The target was an Hpt (histidine phosphotransfer) domain protein from Planctomycetaceae. Its binding site was a mostly helical surface, taking in a short loop between helices and part of the N-terminal stretch. The binder was an antibody Fv with a heavy chain (HC) and a light chain (LC).

Target sequence: MAHGVQTDHSFAASQAPVRSAFADDPDFAELVEFFVESMPERQDVMRNSFAAGDYDSLRVTAHQLKGAGGGYGFDSVSERAALLEQLCSEGGPHEIMAAMQDLLNYLDRVRA

Starting binder: VH: EVKLVESGGGLVQPGGSRKLSCAASGFNFNEYPMAWVRQAPGKGPEWVAFINVIFGLKYYADTVTGRFTISRENAKNTLYLEMSSLRSEDTAMYYCARNTIDVYNDEESSYWGQGTSVTVSS VL: DVVMTQTPLSLPVSLGDQASISCRSSQSLQNSKGNNYVHWYLQKPGQSPKLLIYKASNRVSGVPDRFSGSGSGTDFTLKISRVEAEDLGVYFCSQDIEILVTFGGGTKLEIK

Co-folded model of the target and the binder:
């Protein structure tokens, strides 16, 4: 059970950093760092897309994160992004907002 | 437990102003969009103002645009509604509301306070 | 804005009767995947509205199974299979296919 409103005792205090599954692999260190450093720009694109009502651009960004997250050791990014991508095509604006806010909050925790 | 408590209502003369407050507790306030919903006697509810968490974007019903301002103070877990140029048609119970959508579990819920009454009468 | 029209305005019943309440929208509330963005609330005397049914047919946790919602597109129905005293009050439908939610005018369920 994973969601922005879902989990146990630690979720309400869940500002804890999220590290890559590859955090201790020196062969991945530079790639993980590059991915993490790109997160603020991607978050800004998502915020601006939603504010403009441009759910197609929001969907594209979510699609990119879905495809990339697991490869950099962030499976939960891919899972959240997959749901956001789906809702951008199939959901209402309040559902899109909920899924996007959950993804944005999670990305704030992501670290190399 | 989600709790929403409105205050600041009362009797106001036409053309007057009033500021409503909603104290929120039991959840991470800054993570949720919030709304003011009013209900005139014998009528259905009307969402009059909505504020989201993305840039703090605000949406207003046409009936209140230009006269009402929604705002939030996340450090104090408080939602506000500033009302000006009040008319008799603004007489209603004013509720603070948080709709919750759990997109991962396909669950929805809605949390409303008890309301605060605003009466606009000369 | 989406206009929600409820009928009847008043529905007198005897306890144990079946009740049926209609809601019609000025535009389709159904998305391309068949989801209907209509919700039902009950407001008991002296209380704020409480959500009963979301997305046309899903009961909120704790809502008895005598409540059921149905319909699609622009026409929606709430049914109560056997009315109990605790079911009395005013029922509202709402839509959130757009960011600003709108409500119907209400149906008062009351004893004959």
């Amino acid at each position: 059970m994973a969601h922005g409103v879902q989990t146990d005792h630690s979720f309400a205090a869940s500002q804890a950093p999220v590290r890559s599954a590859f955090a201790d692999d020196p062969d991945f260190a530079e790639l993980v760092e590059f991915f993490v450093e790109s997160m603020p720009e991607r978050q800004d694109v998502m915020r601006n897309s939603f504010a403009a009502g441009d759910y197609d651009s929001l969907r594209v960004t979510a699609h990119q994160l879905k495809g990339a997250g697991g490869g950099y050791g962030f499976d939960s990014v891919s899972e959240r992004a997959a749901l956001l991508e789906q809702l951008c095509s199939e959901g209402g604006p309040h559902e899109i907002m909920a899924a996007m806010q959950d993804l944005l909050n999670y990305l704030d925790r992501v670290r190399a | 437990e989600v709790k929403l408590v409105e205050s600041g209502g009362g009797l106001v003369q036409p053309g007057g102003s009033r500021k409503l407050s909603c104290a929120a507790s039991g959840f991470n306030f800054n993570e949720y969009p919030m709304a003011w919903v009013r209900q005139a006697p014998g009528k259905g509810p009307e969402w009059v103002a909505f504020i989201n968490v993305i840039f703090g974007l605000k949406y207003y019903a046409d009936t209140v645009t230009g006269r009402f301002t929604i705002s939030r103070e996340n450090a104090k877990n408080t939602l506000y509604l500033e009302m000006s140029s009040l008319r008799s048609e603004d007489t209603a119970m004013y509720y603070c509301a948080r709709n919750t959508i759990d997109v991962y579990n396909d669950e929805e819920s809605s949390y409303w306070g008890q309301g605060t009454s605003v009466t606009v009468s000369s | 804005d989406v206009v929600m029209t409820q009928t009847p305005l008043s529905l007198p019943v005897s306890l144990g009767d079946q009740a049926s309440i209609s809601c019609r929208s000025s535009q389709s509330l159904q998305n391309s995947k068949g989801n209907n963005y209509v919700h039902w609330y009950l407001q008991k005397p002296g209380q704020s509205p409480k959500l009963l049914i979301y997305k046309a047919s899903n009961r909120v946790s704790g809502v008895p199974d005598r409540f059921s919602g149905s319909g699609s597109g622009t026409d929606f129905t709430l049914k109560i299979s056997r009315v109990e005293a605790e079911d009395l009050g005013v029922y509202f439908c709402s839509q959130d296919i757009e960011i600003l939610v709108t409500f119907g005018g209400g149906t008062k369920l009351e004893i004959k």

Numbering runs sequentially along each chain, and residues without an HC or LC label belong to the target. All structures and outcomes here came from computation, not from measurement.

In the starting model, HC CDR2 lay against target Arg47, Phe50, Ala51 and Met97, while HC CDR3 reached Leu83, Leu87, Glu95 and Asp102. The LC met the stretch from Glu90 to Glu95. Each candidate was compared with its parent sequence, the best design up to that point.

With HC Phe55→Leu + HC Ile101→Val, the complex was predicted to be more stable, and this candidate became the parent sequence. In CDR2, HC Phe55 had covered target Arg47, Asn48 and Ala51, whereas leucine kept only Arg47. In CDR3, valine stayed against Glu95 but let go of His94. The binder shifted, so the smaller side chains may have let it settle more comfortably, though neither mutation could be credited alone.

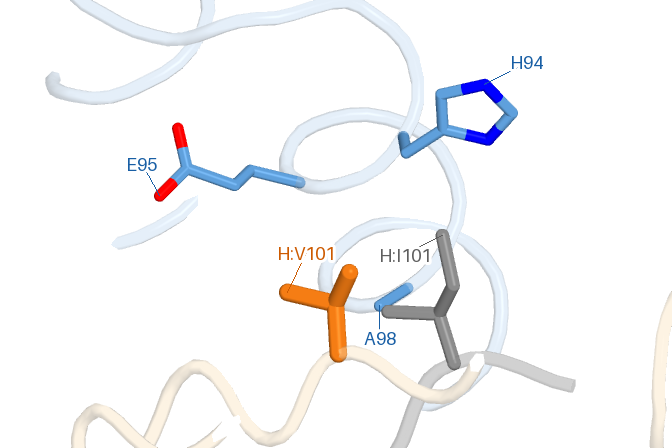
HC Ile101→Val near target His94, Glu95 and Ala98, with the old side chain in gray, the new one in orange and target residues in blue. The close-ups each come from a single predicted structure, whose polar contacts are dashed; only those that persist from model to model count as bonds in the text.

Given LC Asn31→Ser + LC Ile99→Val, the candidate was expected to roughly equal the parent sequence, which was retained. The shorter serine in CDR1 lost the asparagine's hydrogen bond to the backbone of target Glu90, suggesting that this bond was dispensable. In CDR3, valine preserved both the packing against Pro93 and the backbone hydrogen bond to His94.

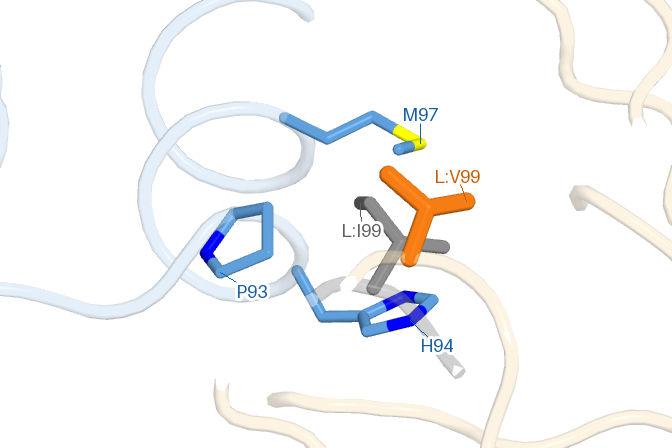
LC Ile99→Val beside target Pro93, His94 and Met97.

HC Asn105→Lys + LC Tyr37→Phe appeared to impair predicted binding and was dropped. HC position 105 had no lasting target contact in either form. Phenylalanine in LC CDR1 still rested on target Gly91 and Gly92 but, lacking the hydroxyl, lost the hydrogen bond and packing with Glu95, a plausible cause of the decline. The binder also moved, pulling HC Val103 off Leu83 and Leu87.

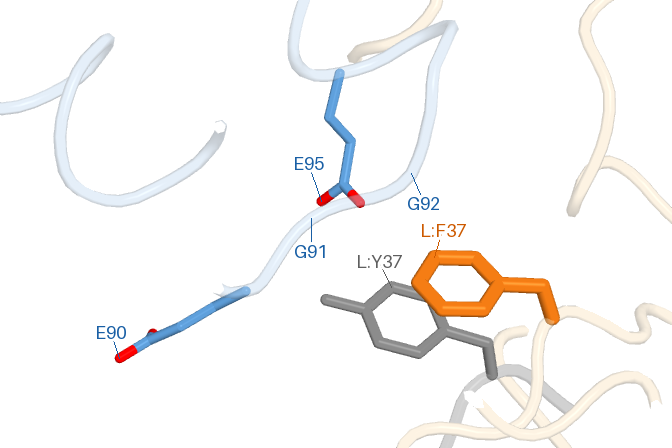
LC Tyr37→Phe among target Glu90, Gly91, Gly92 and Glu95.

Once the binder acquired HC Gly56→Tyr + LC Ile99→Arg, the modelled complex was far less stable, and the candidate was discarded. It could not be placed reliably on the target, so its contacts were unknown. A long, charged arginine may have fitted poorly where isoleucine met target Pro93 and His94. Equally, replacing the flexible glycine, which had no stable target contact, may have strained HC CDR2.

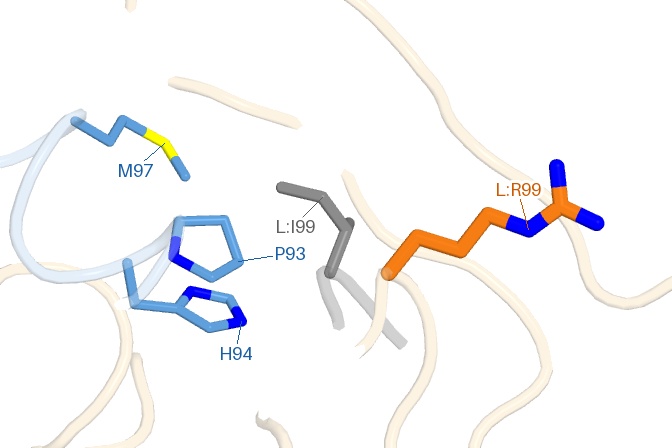
LC Ile99→Arg, laid onto the parent's pose, near target Pro93, His94 and Met97.

Given HC Leu57→Glu + LC Ser32→Arg, the candidate was expected to bind about as well as the parent sequence and did not replace it. Glutamate in HC CDR2 lay against target Ala51 as leucine had, suggesting room for a charge there. LC Ser32 had only grazed Glu90, while arginine hydrogen-bonded to the backbone of Ser89. The pose changed without a net benefit.

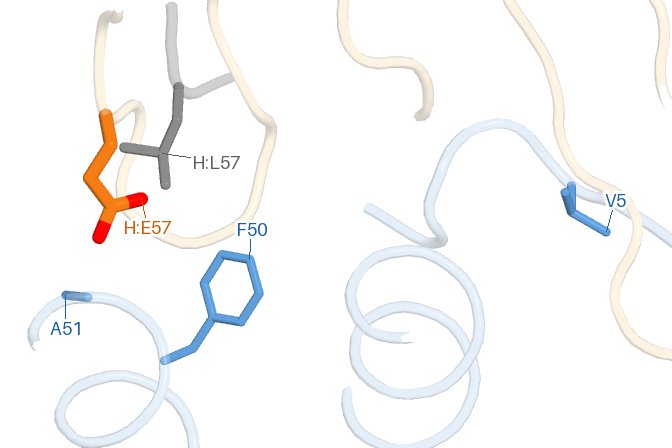
HC Leu57→Glu near target Val5, Phe50 and Ala51.

HC Phe50→Tyr + HC Asn52→Lys appeared to weaken predicted binding severely, and neither CDR2 mutation was kept. Tyrosine held target His94 but lost the phenylalanine's contact with Met97. Lysine kept the asparagine's contact with Met97 and also reached target Phe50, while HC Ile54 came away from both as the binder moved. The added hydroxyl or the long cationic chain may have disrupted this hydrophobic patch.

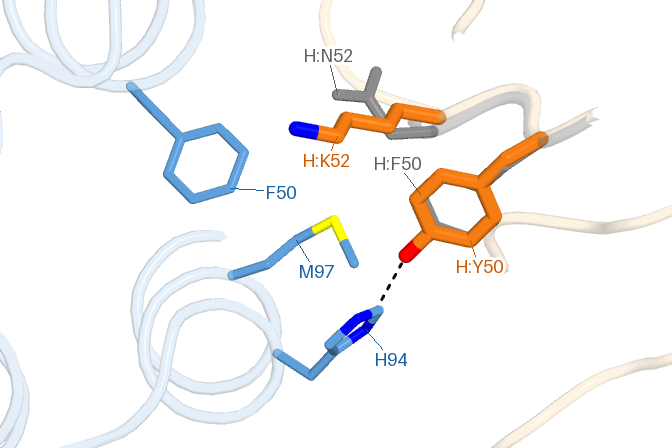
HC Asn52→Lys + HC Phe50→Tyr near target Phe50, His94 and Met97, with the parent laid onto the new pose.

With HC Val101→Ile + LC Ile99→Leu, the complex was predicted to be about as stable as before, so the parent sequence stood. Both new side chains added packing against target His94, and LC Leu99 kept the Pro93 contact and backbone hydrogen bond. Possibly offsetting this, HC Ile54 left Met97 and HC Asp106 came near the like-charged Glu95.

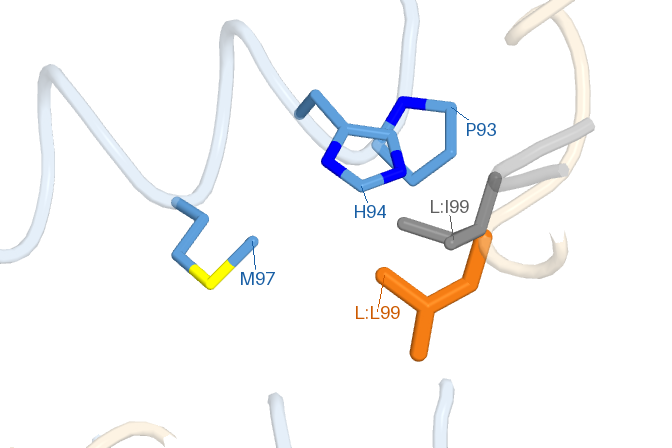
LC Ile99→Leu beside target Pro93, His94 and Met97.

Given HC Leu55→Tyr + LC Lys55→Asn, the candidate was expected to fall far short of the parent sequence and was set aside. No dependable pose emerged. Neutral asparagine could not reproduce the salt bridge from LC Lys55, in CDR2, to target Glu95, and tyrosine brought a bulky ring to where leucine had met Arg47. Either could have been responsible.

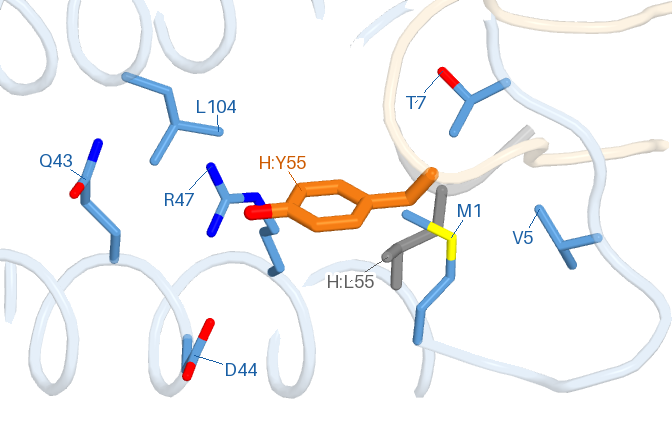
HC Leu55→Tyr, laid onto the parent's pose, near target Gln43, Asp44, Arg47 and Leu104.

HC Glu31→Gln + HC Val103→Ile appeared to have little effect on predicted binding and was not adopted. In CDR1, glutamine hydrogen-bonded to target Gln101 and Asn105, where glutamate had found no regular partner. Isoleucine kept the valine's contacts with Leu83, Leu87, Glu95 and Ala99 and added Ala98. However, the binder shifted and HC Asp106 approached Glu95, a repulsion that may have cancelled the gains.

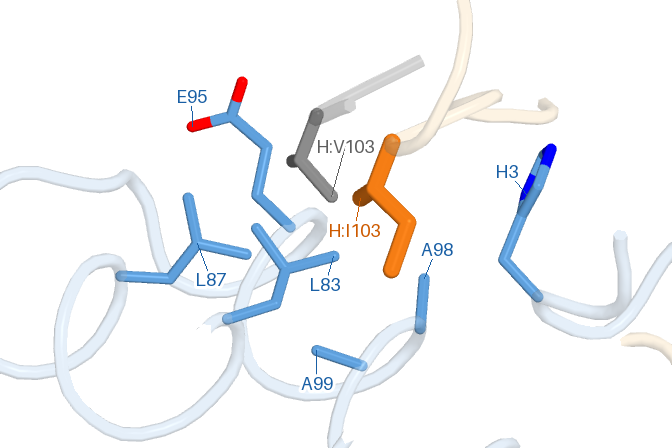
HC Val103→Ile among target Leu83, Leu87, Glu95, Ala98 and Ala99.

After HC Val53→Leu + LC Asp96→Phe, the modelled complex was roughly as stable as before, and the parent sequence remained. Phenylalanine in LC CDR3 packed against target His94, which aspartate had only brushed, while HC Leu53 lost the valine's contact with Gln101. In the altered pose, HC Asn52 hydrogen-bonded to Gln101 and HC Ile54 left target Phe50, so gains and losses seemed to balance.

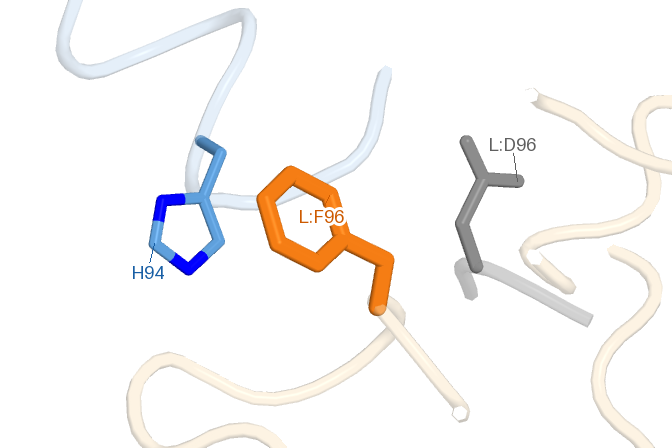
LC Asp96→Phe next to target His94.

Given HC Pro33→Glu + HC Tyr104→Met, the candidate was expected to bind less well than the parent sequence and was not kept. The CDR1 proline had rested on target Met97, which glutamate scarcely reached. The CDR3 tyrosine had packed against Leu83 and Asp102 and hydrogen-bonded to the latter, but methionine, with no hydroxyl, only skimmed them. New packing elsewhere in the shifted pose apparently did not compensate.

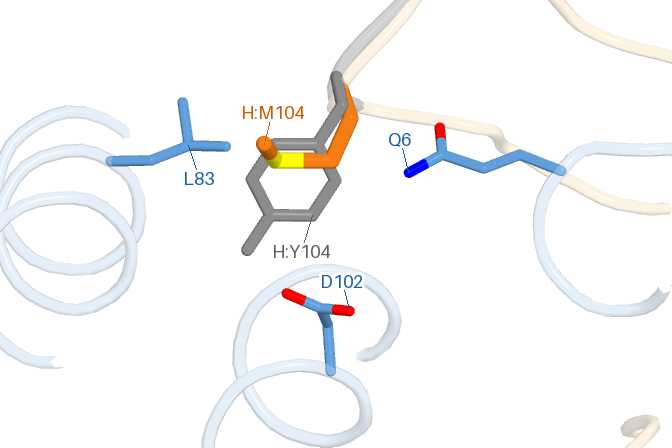
HC Tyr104→Met near target Gln6, Leu83 and Asp102, with the parent laid onto the new pose.

LC Tyr37→Phe + LC Ile99→Leu appeared to impair predicted binding greatly and was discarded. Phenylalanine again lost target Glu95, while leucine kept the isoleucine's contacts and added packing on His94. The binder moved, separating HC Tyr104 from Asp102. Since the leucine had been tolerated in an earlier pairing, the missing hydroxyl was the likelier cause.

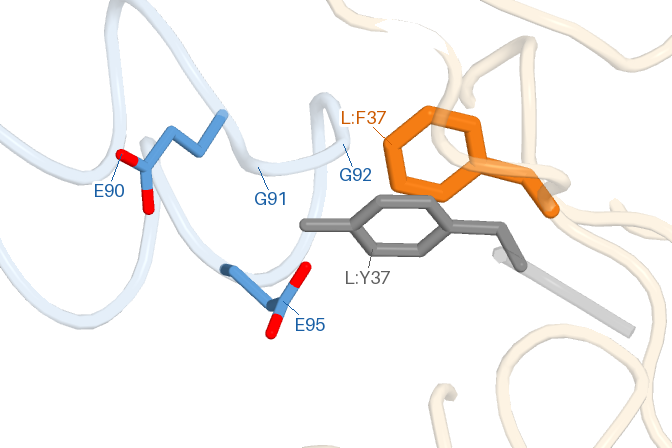
LC Tyr37→Phe facing target Glu90, Gly91, Gly92 and Glu95.

With HC Glu31→Gln + LC Ile97→Thr, the complex was predicted to be more stable, and both mutations passed into a new parent sequence. Glutamine again made the hydrogen bonds to target Gln101 and Asn105 that glutamate had lacked, its amide being able to donate as well as accept. Threonine in LC CDR3, like isoleucine, hardly reached Pro93. LC Ile99 gained contact with Met97 as HC Pro33 and HC Asn52 lost it. The new bonds plausibly helped, but glutamine's earlier pairing had brought no gain, so the credit stayed with the pair.

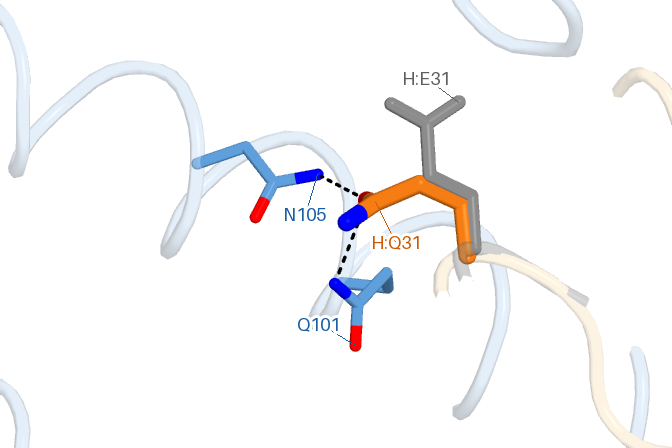
HC Glu31→Gln near target Gln101 and Asn105, with the parent laid onto the new pose.

Given HC Val101→Ala + LC Tyr37→His, the candidate was expected to fall well below the parent sequence, a large loss that ruled it out. Alanine touched target Ala98 instead of Glu95. The shorter histidine kept only Gly91, losing Gly92 and the hydrogen bond to Glu95. Both mutations thus withdrew from the same glutamate, which may explain why the binder shifted and HC Gln31 lost its bond to Gln101.

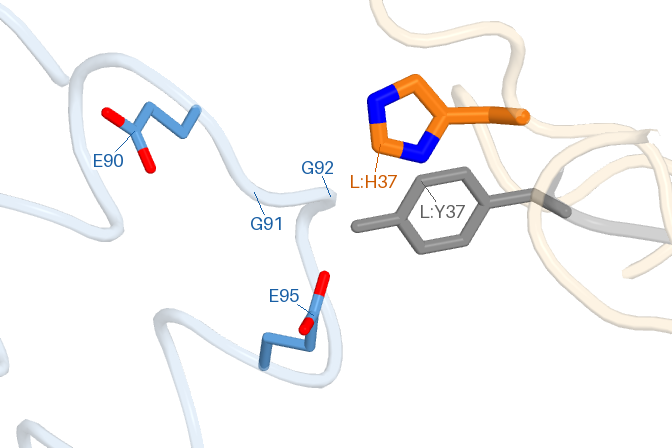
LC Tyr37→His near target Glu90, Gly91, Gly92 and Glu95.

HC Val103→Phe + LC Val101→Gln appeared to reduce predicted binding sharply and was not carried forward. Phenylalanine kept target Leu83, Leu87 and Ala99 but traded Glu95 for Ala98. Neighbouring HC Tyr104 lost Leu83 and Asp102, suggesting that the ring crowded a spot sized for an aliphatic side chain. The LC glutamine gave up a faint contact with His94 and may also have contributed.

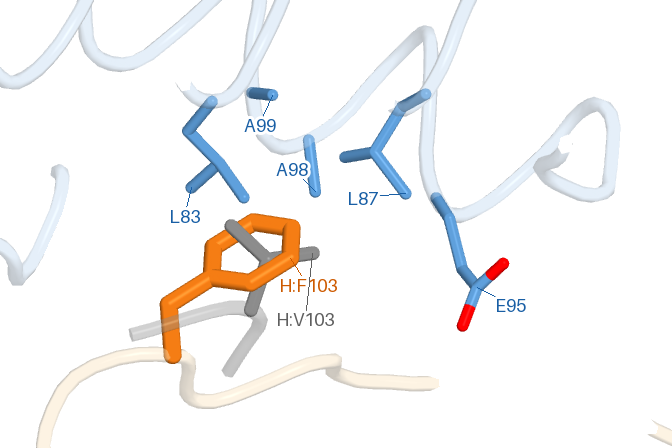
HC Val103→Phe among target Leu83, Leu87, Glu95, Ala98 and Ala99.

Once the binder acquired HC Asn52→Glu + LC Glu98→Gln, the modelled complex was more stable, making this candidate the parent sequence. Glutamate packed against target Phe50, which asparagine had only grazed, and HC Ile54 and HC Leu55 also closed onto that ring. LC position 98, in CDR3, stayed at the fringe of Pro93 and His94. Better packing around target Phe50 may have helped, as might removing an LC charge near an acidic loop, but the two effects were not separated.

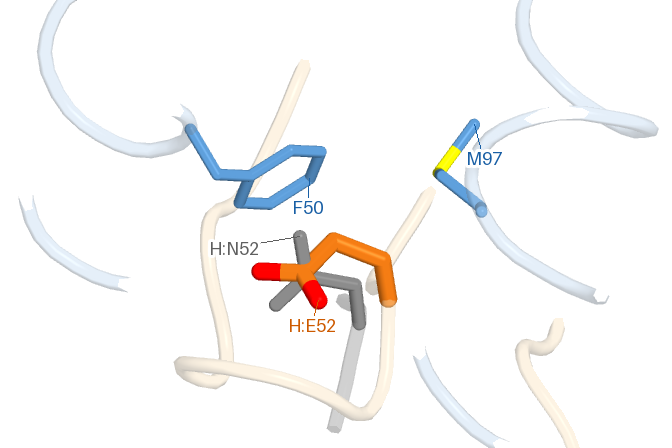
HC Asn52→Glu beside target Phe50 and Met97.

Given LC Tyr37→Gln + LC Gln98→Asn, the candidate was expected to fall short of the parent sequence and was dropped. LC Gln37 touched only target Gly92, losing Gly91 and the hydrogen bond to Glu95, while LC position 98 remained peripheral. The shifted binder formed new hydrogen bonds to Ser89 and His94, but HC Val101 left Glu95 and HC Val103 left Leu87. A polar group without tyrosine's ring and reach seemed insufficient.

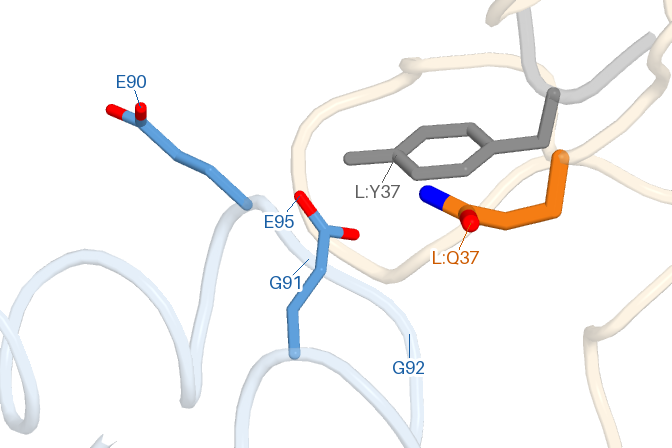
LC Tyr37→Gln near target Glu90, Gly91, Gly92 and Glu95.

The best design overall carried HC Glu31→Gln + HC Asn52→Glu + HC Phe55→Leu + HC Ile101→Val + LC Ile97→Thr + LC Glu98→Gln. It was predicted to bind far better than the starting binder, and its interface was modelled with confidence.

Final binder: VH: EVKLVESGGGLVQPGGSRKLSCAASGFNFNQYPMAWVRQAPGKGPEWVAFIEVILGLKYYADTVTGRFTISRENAKNTLYLEMSSLRSEDTAMYYCARNTVDVYNDEESSYWGQGTSVTVSS VL: DVVMTQTPLSLPVSLGDQASISCRSSQSLQNSKGNNYVHWYLQKPGQSPKLLIYKASNRVSGVPDRFSGSGSGTDFTLKISRVEAEDLGVYFCSQDTQILVTFGGGTKLEIK

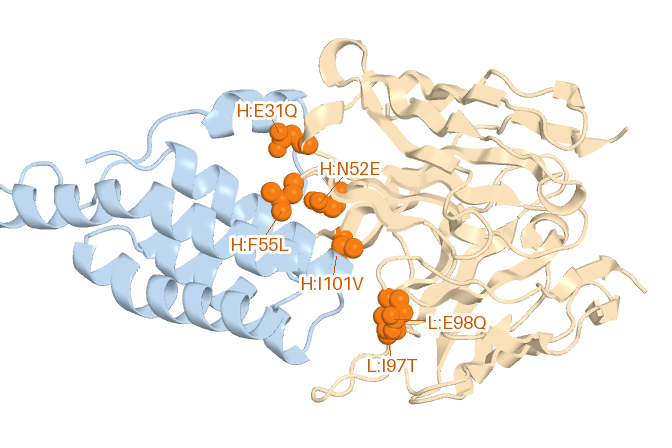
The whole final complex, with the target in pale blue, the binder in pale orange and the side chains that differ from the start as orange spheres.

Taken together, the predictions favored a binder that surrounded target Glu95, with a hydrogen bond from LC Tyr37, a salt bridge from LC Lys55 and packing from HC Val101. Every candidate that replaced LC Tyr37 fared worse, although each also carried another mutation. On the adjoining helical surface, they favored a compact aliphatic residue at HC 103, against Leu83, Leu87 and Ala99, and tyrosine at HC 104 to reach Asp102.

Around target Phe50 and Met97, the favored arrangement was close packing from HC Phe50, HC Glu52, HC Ile54 and HC Leu55. An amide at HC 31 suited Gln101 and Asn105, while LC 99 accepted isoleucine, valine or leucine beside Pro93 and His94.

The predictions argued against stripping Glu95 or Asp102 of their polar partners. Large losses also accompanied aromatic rings at HC 56 or HC 103, tyrosine at HC 50 or HC 55, and long positive side chains at HC 52 or LC 99, though always within paired mutations. Added contacts alone often brought no predicted gain, and the improved candidates all preserved the polar anchors while adjusting the fit around them.